# Recognition of MucA by a helical minibinder

The target is the bacterial protein MucA: MKVDIFESSGASRVHSIPFYLQRISAGFPSPAQGYEKQELNLHEYCVRHPSATYFLRVSGSSMEDGRIHDGDVLVVDRSLTASHGSIVVACIHNEFTVKRLLLRPRPCLMPMNKDFPVYYIDPDNESVEIWGVVTHSLIEHPVCLR

The starting binder has 76 residues: GQYEEAERYARELIARAAEEAGGDPREYLVLRDRAYFLLLNTVERNPDLSEEERERRKDEIFAEILELKDQLQAMQ

Folding the sequences together gives this model.
């Protein structure tokens, strides 16, 4: 799996956008009156630690069963410590890859796709660098341009 | 509700994998692997589980998925 790495900007260029507190169902809205709204800055929502946060574009399919698809943009925080079940960006054999970190029953980097092998971590012979923890995934859906 | 139905569906897929595979040992493992990922997604998102219950179920599911992936890898 190949990734493109982009650094998070220290300054937001995205206008705050209305964010409605009431949940929206797939049908008609609630009869309740007085929708309350806030503003959302998506950068502030996704980026907790700007100096340690990167955006990565994913290439490949090794995490499709984990809802990470080719072309998705990942928000990756290098200040976080990965834990059991974290989705991580790791460096294996000088290549970045996206995997799920398992610490038990055996330490490994698990793909979320049947066509890719598990990489078991052997602390005695080889080190694997956990580069960062994936906190968010951004998916672009097809749209009809006007 | 929604999470209970999704879990029931995933477990039914697990239970029926042998029949659906039609005797193909690789297809059997593939069907179970996919079904366990559906179960994992359901457990991770279910707000009705306590953190302890969620973690315990995830450990069980991860162990099954690793077993299946090891068997699939051994067939290649």
């Amino acid at each position: 799996m190949k990734v493109d790495i982009f650094e998070s900007s220290g300054a937001s260029r995205v206008h705050s956008i209305p964010f409605y507190l009431q949940r929206i169902s797939a049908g008609f809205p609630s009869p309740a009156q007085g929708y309350e709204k806030q503003e959302l800055n998506l950068h502030e929502y996704c980026v907790r630690h700007p100096s340690a946060t990167y955006f990565l574009r994913v290439s490949g399919s090794s995490m499709e069963d984990g809802r990470i698809h080719d072309g998705d943009v990942l928000v990756v925080d290098r200040s976080l410590t990965a834990s059991h079940g974290s989705i991580v960006v790791a460096c294996i054999h000088n290549e970045f890859t996206v995997k799920r970190l398992l610490l038990r029953p055996r330490p490994c980097l698990m793909p979320m796709n049947k066509d890719f092998p598990v990489y078991y971590i052997d602390p005695d012979n080889e080190s694997v660098e956990i580069w960062g923890v994936v906190t968010h995934s951004l998916i672009e859906h097809p749209v009809c341009l006007r | 509700g929604q999470y209970e139905e999704a879990e029931r569906y995933a477990r039914e897929l697990i239970a029926r994998a042998a029949e659906e595979a039609g005797g193909d040992p690789r297809e059997y493992l593939v069907l179970r692997d996919r079904a366990y990922f559906l179960l994992l997604n359901t457990v991770e998102r279910n707000p009705d589980l306590s953190e302890e219950e969620r973690e315990r179920r995830k450990d069980e599911i991860f162990a099954e998925i690793l077993e299946l992936k090891d068997q699939l890898q051994a067939m290649q």

Every structure and binding outcome described here comes from computational prediction rather than measurement.

## The surface around target M110

With L40Y/F62Y introduced into the starting binder, its predicted affinity for MucA falls. Binder F62, on helix 3, ordinarily nestles among target H84, G85, R100, L102 and M110, while L40, on helix 2, grazes target R100 and M112. The variant has no reliable bound arrangement. An added hydroxyl at 62 may be hard to bury, but the larger side chain at 40 could also be responsible.

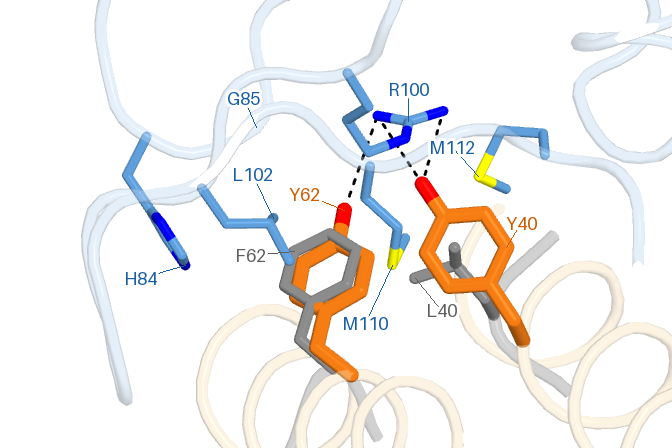
F62Y and L40Y, with old side chains in gray, new ones in orange, and target residues including H84, R100, M110 and M112 in blue. Each close-up shows one of several predicted models, with close polar atoms joined by dashes; the description keeps to bonds found in a majority of the models.

When F62L/L66F is applied, binding should weaken sharply. In the starting design, still the current lead, L66 lies one turn from F62, against target L102, P105, C108, M110 and V118. Exchanging the two side chains preserves their combined hydrophobicity yet leaves no dependable pose, which suggests that shape matters on this surface.

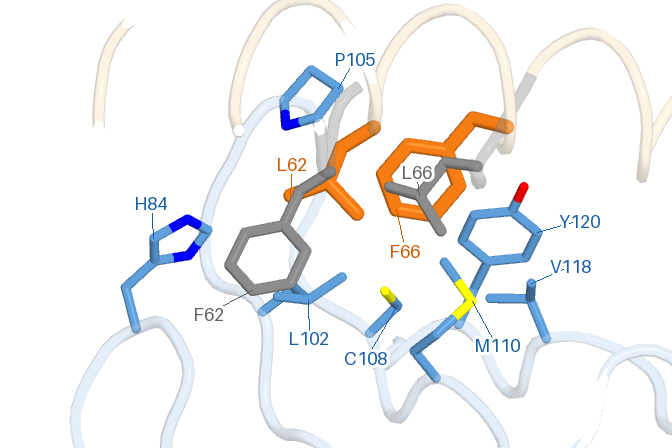
L66F and F62L beside target L102, P105, M110 and V118.

E44Q/D59I/F62N is worth a look, because it is predicted to impair binding severely. In the current lead, E44 forms a salt bridge with target R100, and D59 pairs with target R104 while hydrogen-bonding to target H84. The swaps remove both charges and replace the F62 ring with a small polar amide. Any of these could explain why the binder cannot be placed with confidence.

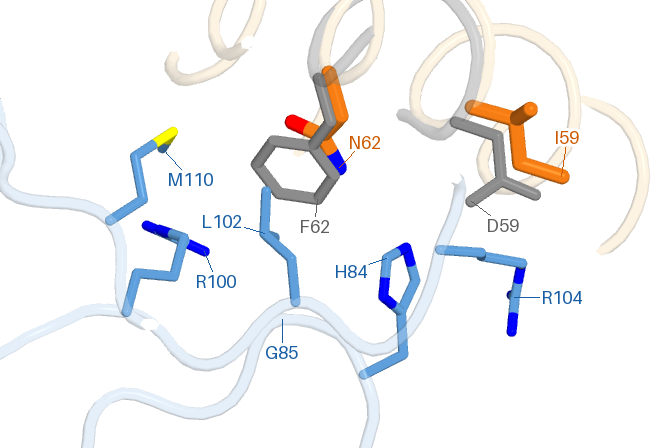
F62N and D59I laid onto the earlier design's pose, with target H84, R100, R104 and M110.

For L66K/L72W, the predicted call is greatly reduced binding. No trustworthy complex emerges. Lysine at 66 would bring a charge into the nonpolar patch that leucine covers, a plausible cause of the loss. Binder L72 only brushes target K114, though a bulky tryptophan there may carry its own cost.

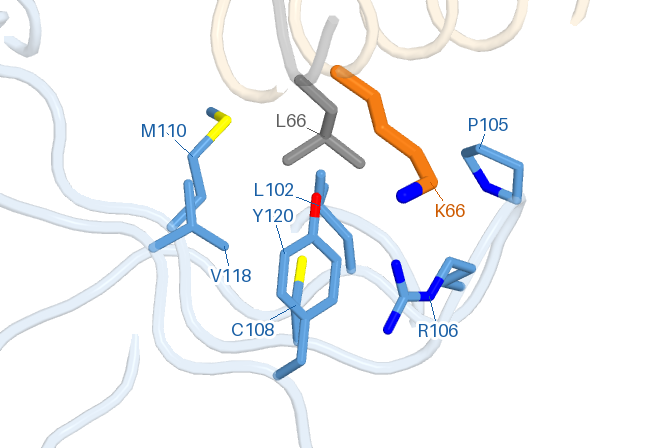
L66K superimposed on the earlier design's pose, among target L102, P105, C108, M110 and V118.

## The loop around target M112 and K114

Variant V30W/D59E/K69W, modelled against the target, shows a large loss in affinity. In the current lead, V30 on helix 2 rests on target K114, while K69 on helix 3 lies along target M110, P111 and V118 and hydrogen-bonds to the target backbone at N113. Two tryptophans may crowd this loop, and a longer acid at 59 may fit target H84 and R104 less well. The pose is too uncertain to tell.

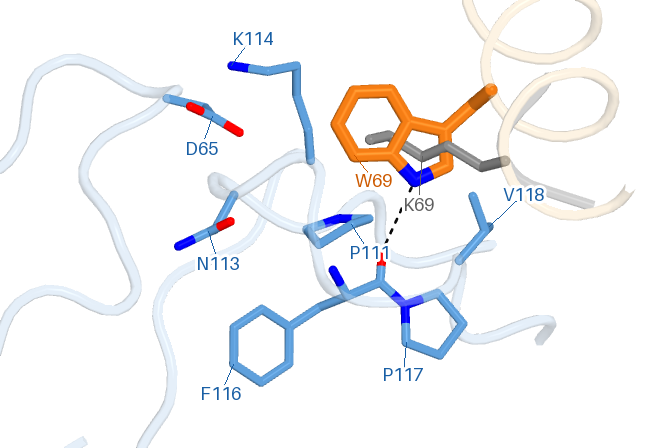
K69W with target P111, N113, K114 and V118.

With L40I/K58M introduced, predicted affinity rises, and this variant becomes the current lead. Binder I40 settles against target M112, which leucine only skimmed. Elsewhere, binder D33 gains contact with target K114, and binder Q73 hydrogen-bonds to the target backbone at V118. Position 58, on helix 3, makes no lasting target contact before or after. A better fit of isoleucine is therefore the simplest reading, although neither swap is tested alone.

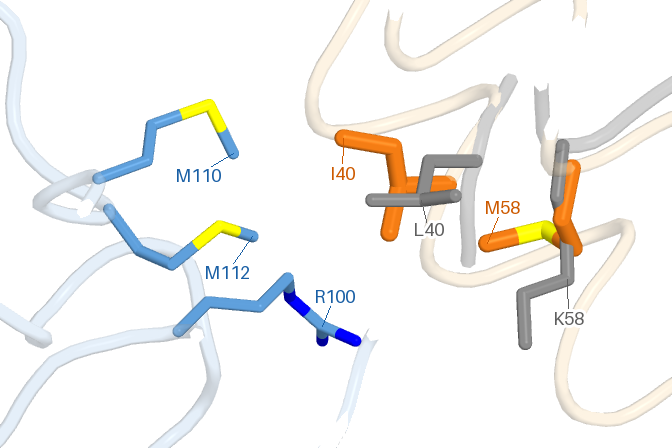
L40I and K58M, shown with target R100, M110 and M112.

## Polar contacts at target R67, R100 and R104

When N41E/K69A is applied, the hold on the target should weaken. Binder N41, on helix 2, touches target R67 and hydrogen-bonds to the target backbone at D65. Glutamate gains a salt bridge to that arginine but lacks the amide's hydrogen-bond donor. Alanine at 69 gives up target M110 and scarcely reaches target V118, and the backbone bond from binder Q73 disappears. The new charge pair apparently cannot offset these losses.

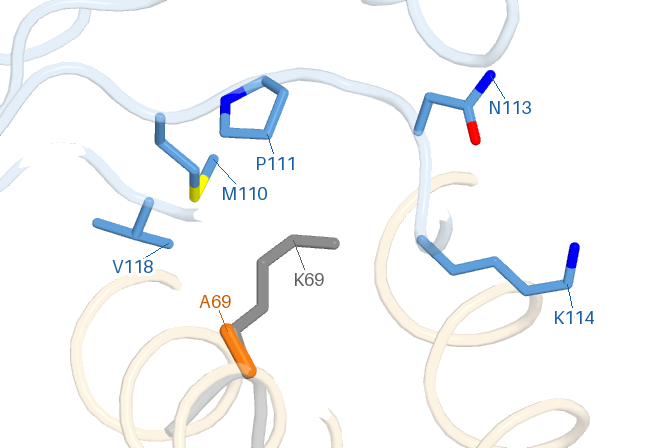
K69A beside target M110, P111, N113 and V118.

E44Y/R45E/D70F deserves attention, because it is expected to impair binding greatly. Binder R45 sits close to target R67, so reversing its charge might relieve repulsion. However, the other swaps remove the acids that pair with target R100 and hydrogen-bond to target Y120. The variant finds no convincing pose, and any benefit from R45E remains hidden.

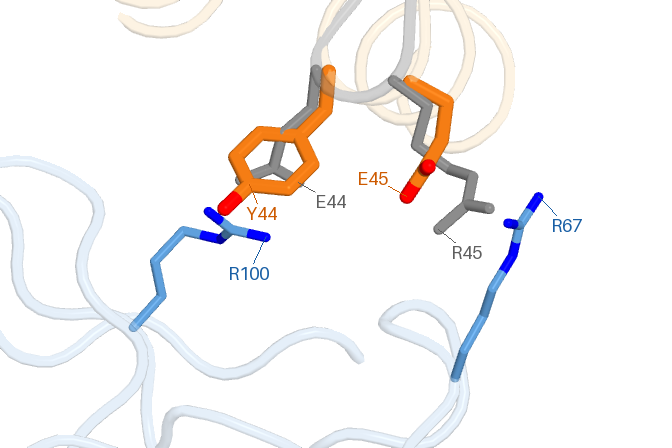
E44Y and R45E laid onto the earlier design's pose, with target R67 and R100.

For Q2E/D33T/E55V, the predicted call is enhanced binding, and all three swaps pass into the current lead. Threonine at 33 keeps contact with target K114 while removing a negative charge near target D65, which probably eases repulsion. Valine at 55 gives up a salt bridge with target R104, and position 2, on helix 1, stays out of steady contact. Binder R34 now leans on target K114, while binder K69 trades target M110 for target P111 and a hydrogen bond to the target backbone at F116.

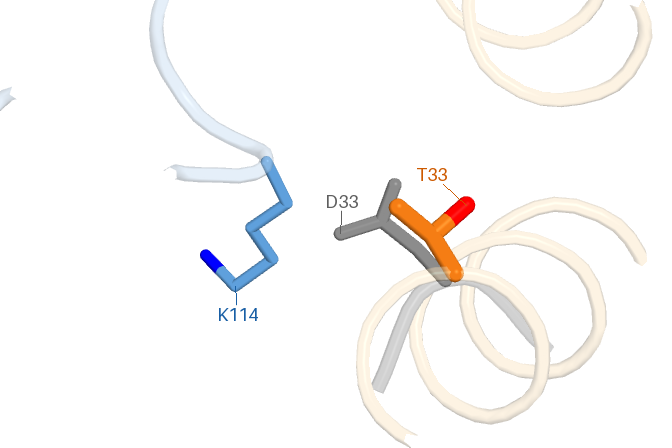
D33T next to target K114.

## Helix 2 at target D65, helix 3 at target P105

Variant R34W/F37D/E44Q, set against the target, gives a large computed loss in affinity. In the current lead, R34 and E44 form salt bridges with target D65 and R100, respectively. Between them, binder F37 covers target D65, M112 and N113. The swaps remove both charge pairs and would put an acid beside target D65, plausibly explaining the lack of a well-defined complex.

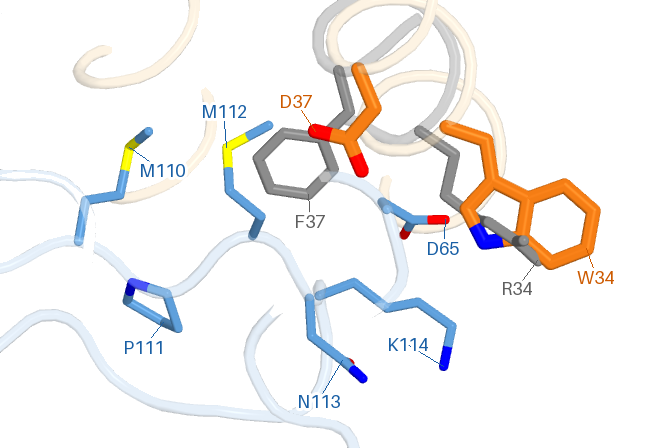
F37D and R34W overlaid on the earlier design's pose, with target D65, M112, N113 and K114.

With A63I/L66F/Q73E introduced, predicted affinity drops steeply. Despite its greater size, binder I63 makes less contact with target P105 than alanine did. Binder F66 reaches target R106 and Y120 but leaves target L102 and V118, and binder F62 loses target M110. Binder E73 exchanges contact with target P117 for a backbone hydrogen bond at target V118. The bulkier side chains may keep helix 3 from seating properly.

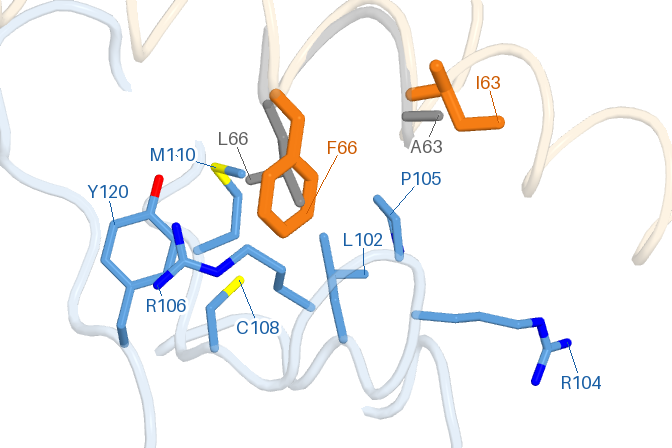
L66F and A63I among target L102, P105, R106, M110 and Y120.

## The face between target D65 and V118

When V30I/R34K/K69S is applied, binding should strengthen, making this variant the current lead. Binder I30 retains contact with target K114, while binder K34 lets go of that residue but preserves the salt bridge to target D65. Serine at 69 loses lysine's contact with target P111 and its bonds to the target backbone, and only grazes target V118. These contacts do not explain the gain. They do suggest that lysine at 69 is dispensable, so the earlier N41E/K69A loss cannot simply be blamed on shortening it.

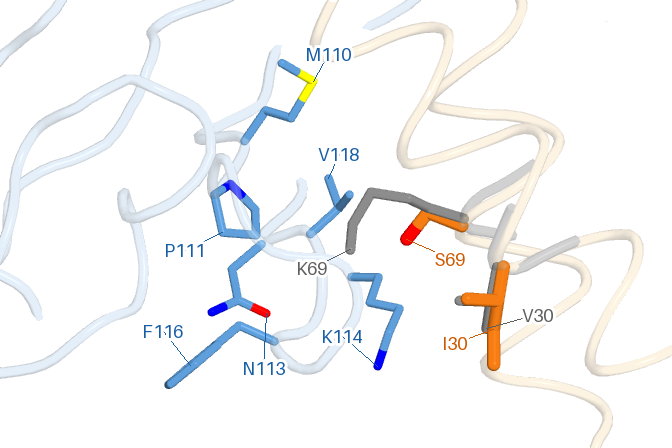
K69S and V30I with target P111, N113, K114, F116 and V118.

K34Q/F37H/L72A merits a look, because it is predicted to weaken binding substantially. Glutamine cannot keep the salt bridge to target D65, and histidine offers target M112 a smaller, more polar ring. Alanine at 72 trims a side chain already marginal at target K114. With no reliable pose, the first two swaps are only the likelier causes.

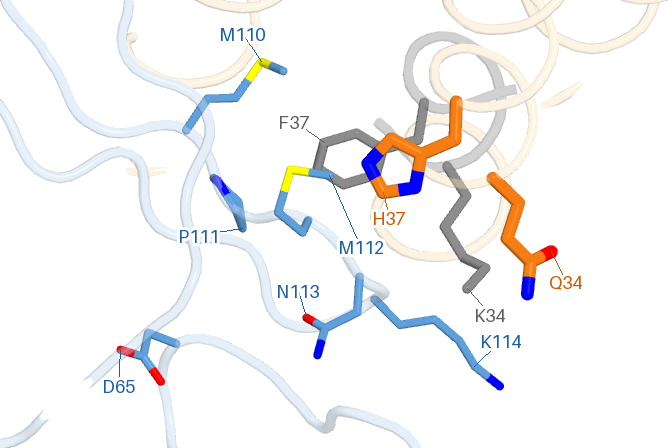
F37H and K34Q beside target D65, M112, N113 and K114.

For I30E/F37K/N41T, the predicted call is much weaker binding. Glutamate near target K114 and lysine near target D65 look complementary, yet the binder's placement becomes uncertain. Such pairs probably cannot replace the nonpolar surfaces of binder I30 and F37, and threonine may be too short to reproduce the hydrogen bond from binder N41.

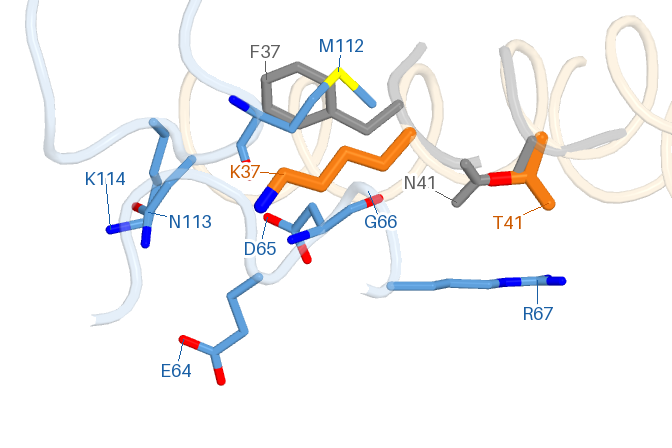
F37K and N41T laid onto the earlier design's pose, with target D65, R67, M112 and N113.

Variant F37Y/L66K/S69N, modelled against the target, shows a large loss in affinity. It again introduces a charge facing target L102 and M110, and again yields no credible pose. L66K is thus a recurring suspect, although it is never isolated. The added hydroxyl at 37 or the amide at 69 may also contribute.

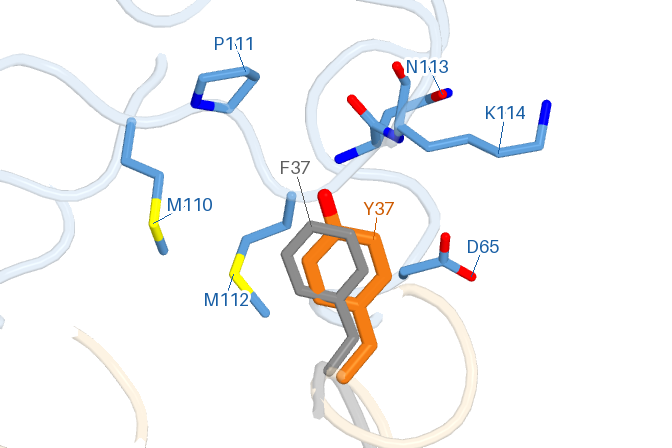
F37Y superimposed on the earlier design's pose, near target D65, M112 and N113.

With K34T/A63E introduced, predicted affinity falls sharply. Binder T34 loses the salt bridge to target D65 and merely brushes target K114, which binder F37 now also touches. Binder E63 still meets target P105, but brings a charge to a nonpolar ring. Both the lost ion pair and the cost of shielding that charge from water could matter.

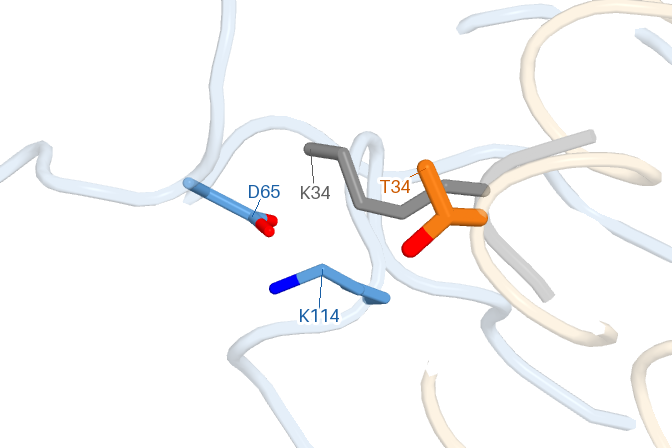
K34T with target D65 and K114.

## What MucA asks of a binder

The best design carries Q2E/V30I/D33T/R34K/L40I/E55V/K58M/K69S and is predicted to bind far better than the start, with a confidently modelled interface.

Its sequence is: GEYEEAERYARELIARAAEEAGGDPREYLILRTKAYFLLINTVERNPDLSEEERVRRMDEIFAEILELSDQLQAMQ

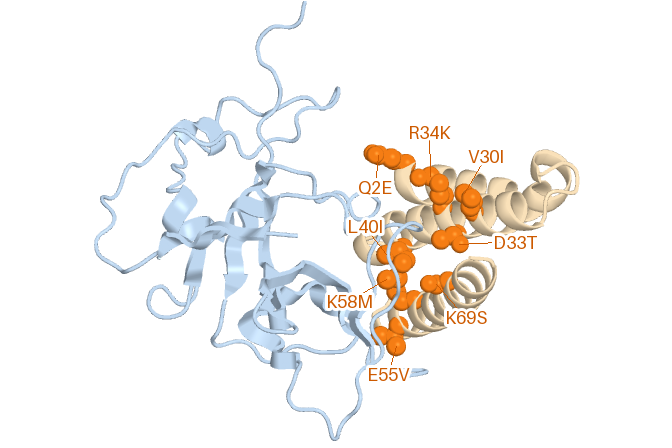
The whole final complex, with MucA in pale blue, the binder in pale orange, and side chains that differ from the start as orange spheres.

The predictions favor a closely fitted hydrophobic center: binder F62 and L66 around target L102 and M110, supported by binder I65, with a small A63 against target P105. On helix 2, they favor F37 and I40 against target M112, and the uncharged I30 and T33 beside target K114.

Around that center, they favor lysine or arginine at 34 for target D65, asparagine at 41 for the same residue's backbone, and acids at 44, 59 and 70 for target R100, R104 and Y120, respectively. Serine can suffice at 69.

They disfavor variants with polar or charged replacements at 37, 62 or 66, extra bulk at 63 or 66, or no positive charge at 34. Because every variant combines swaps, each of these positional preferences remains an inference.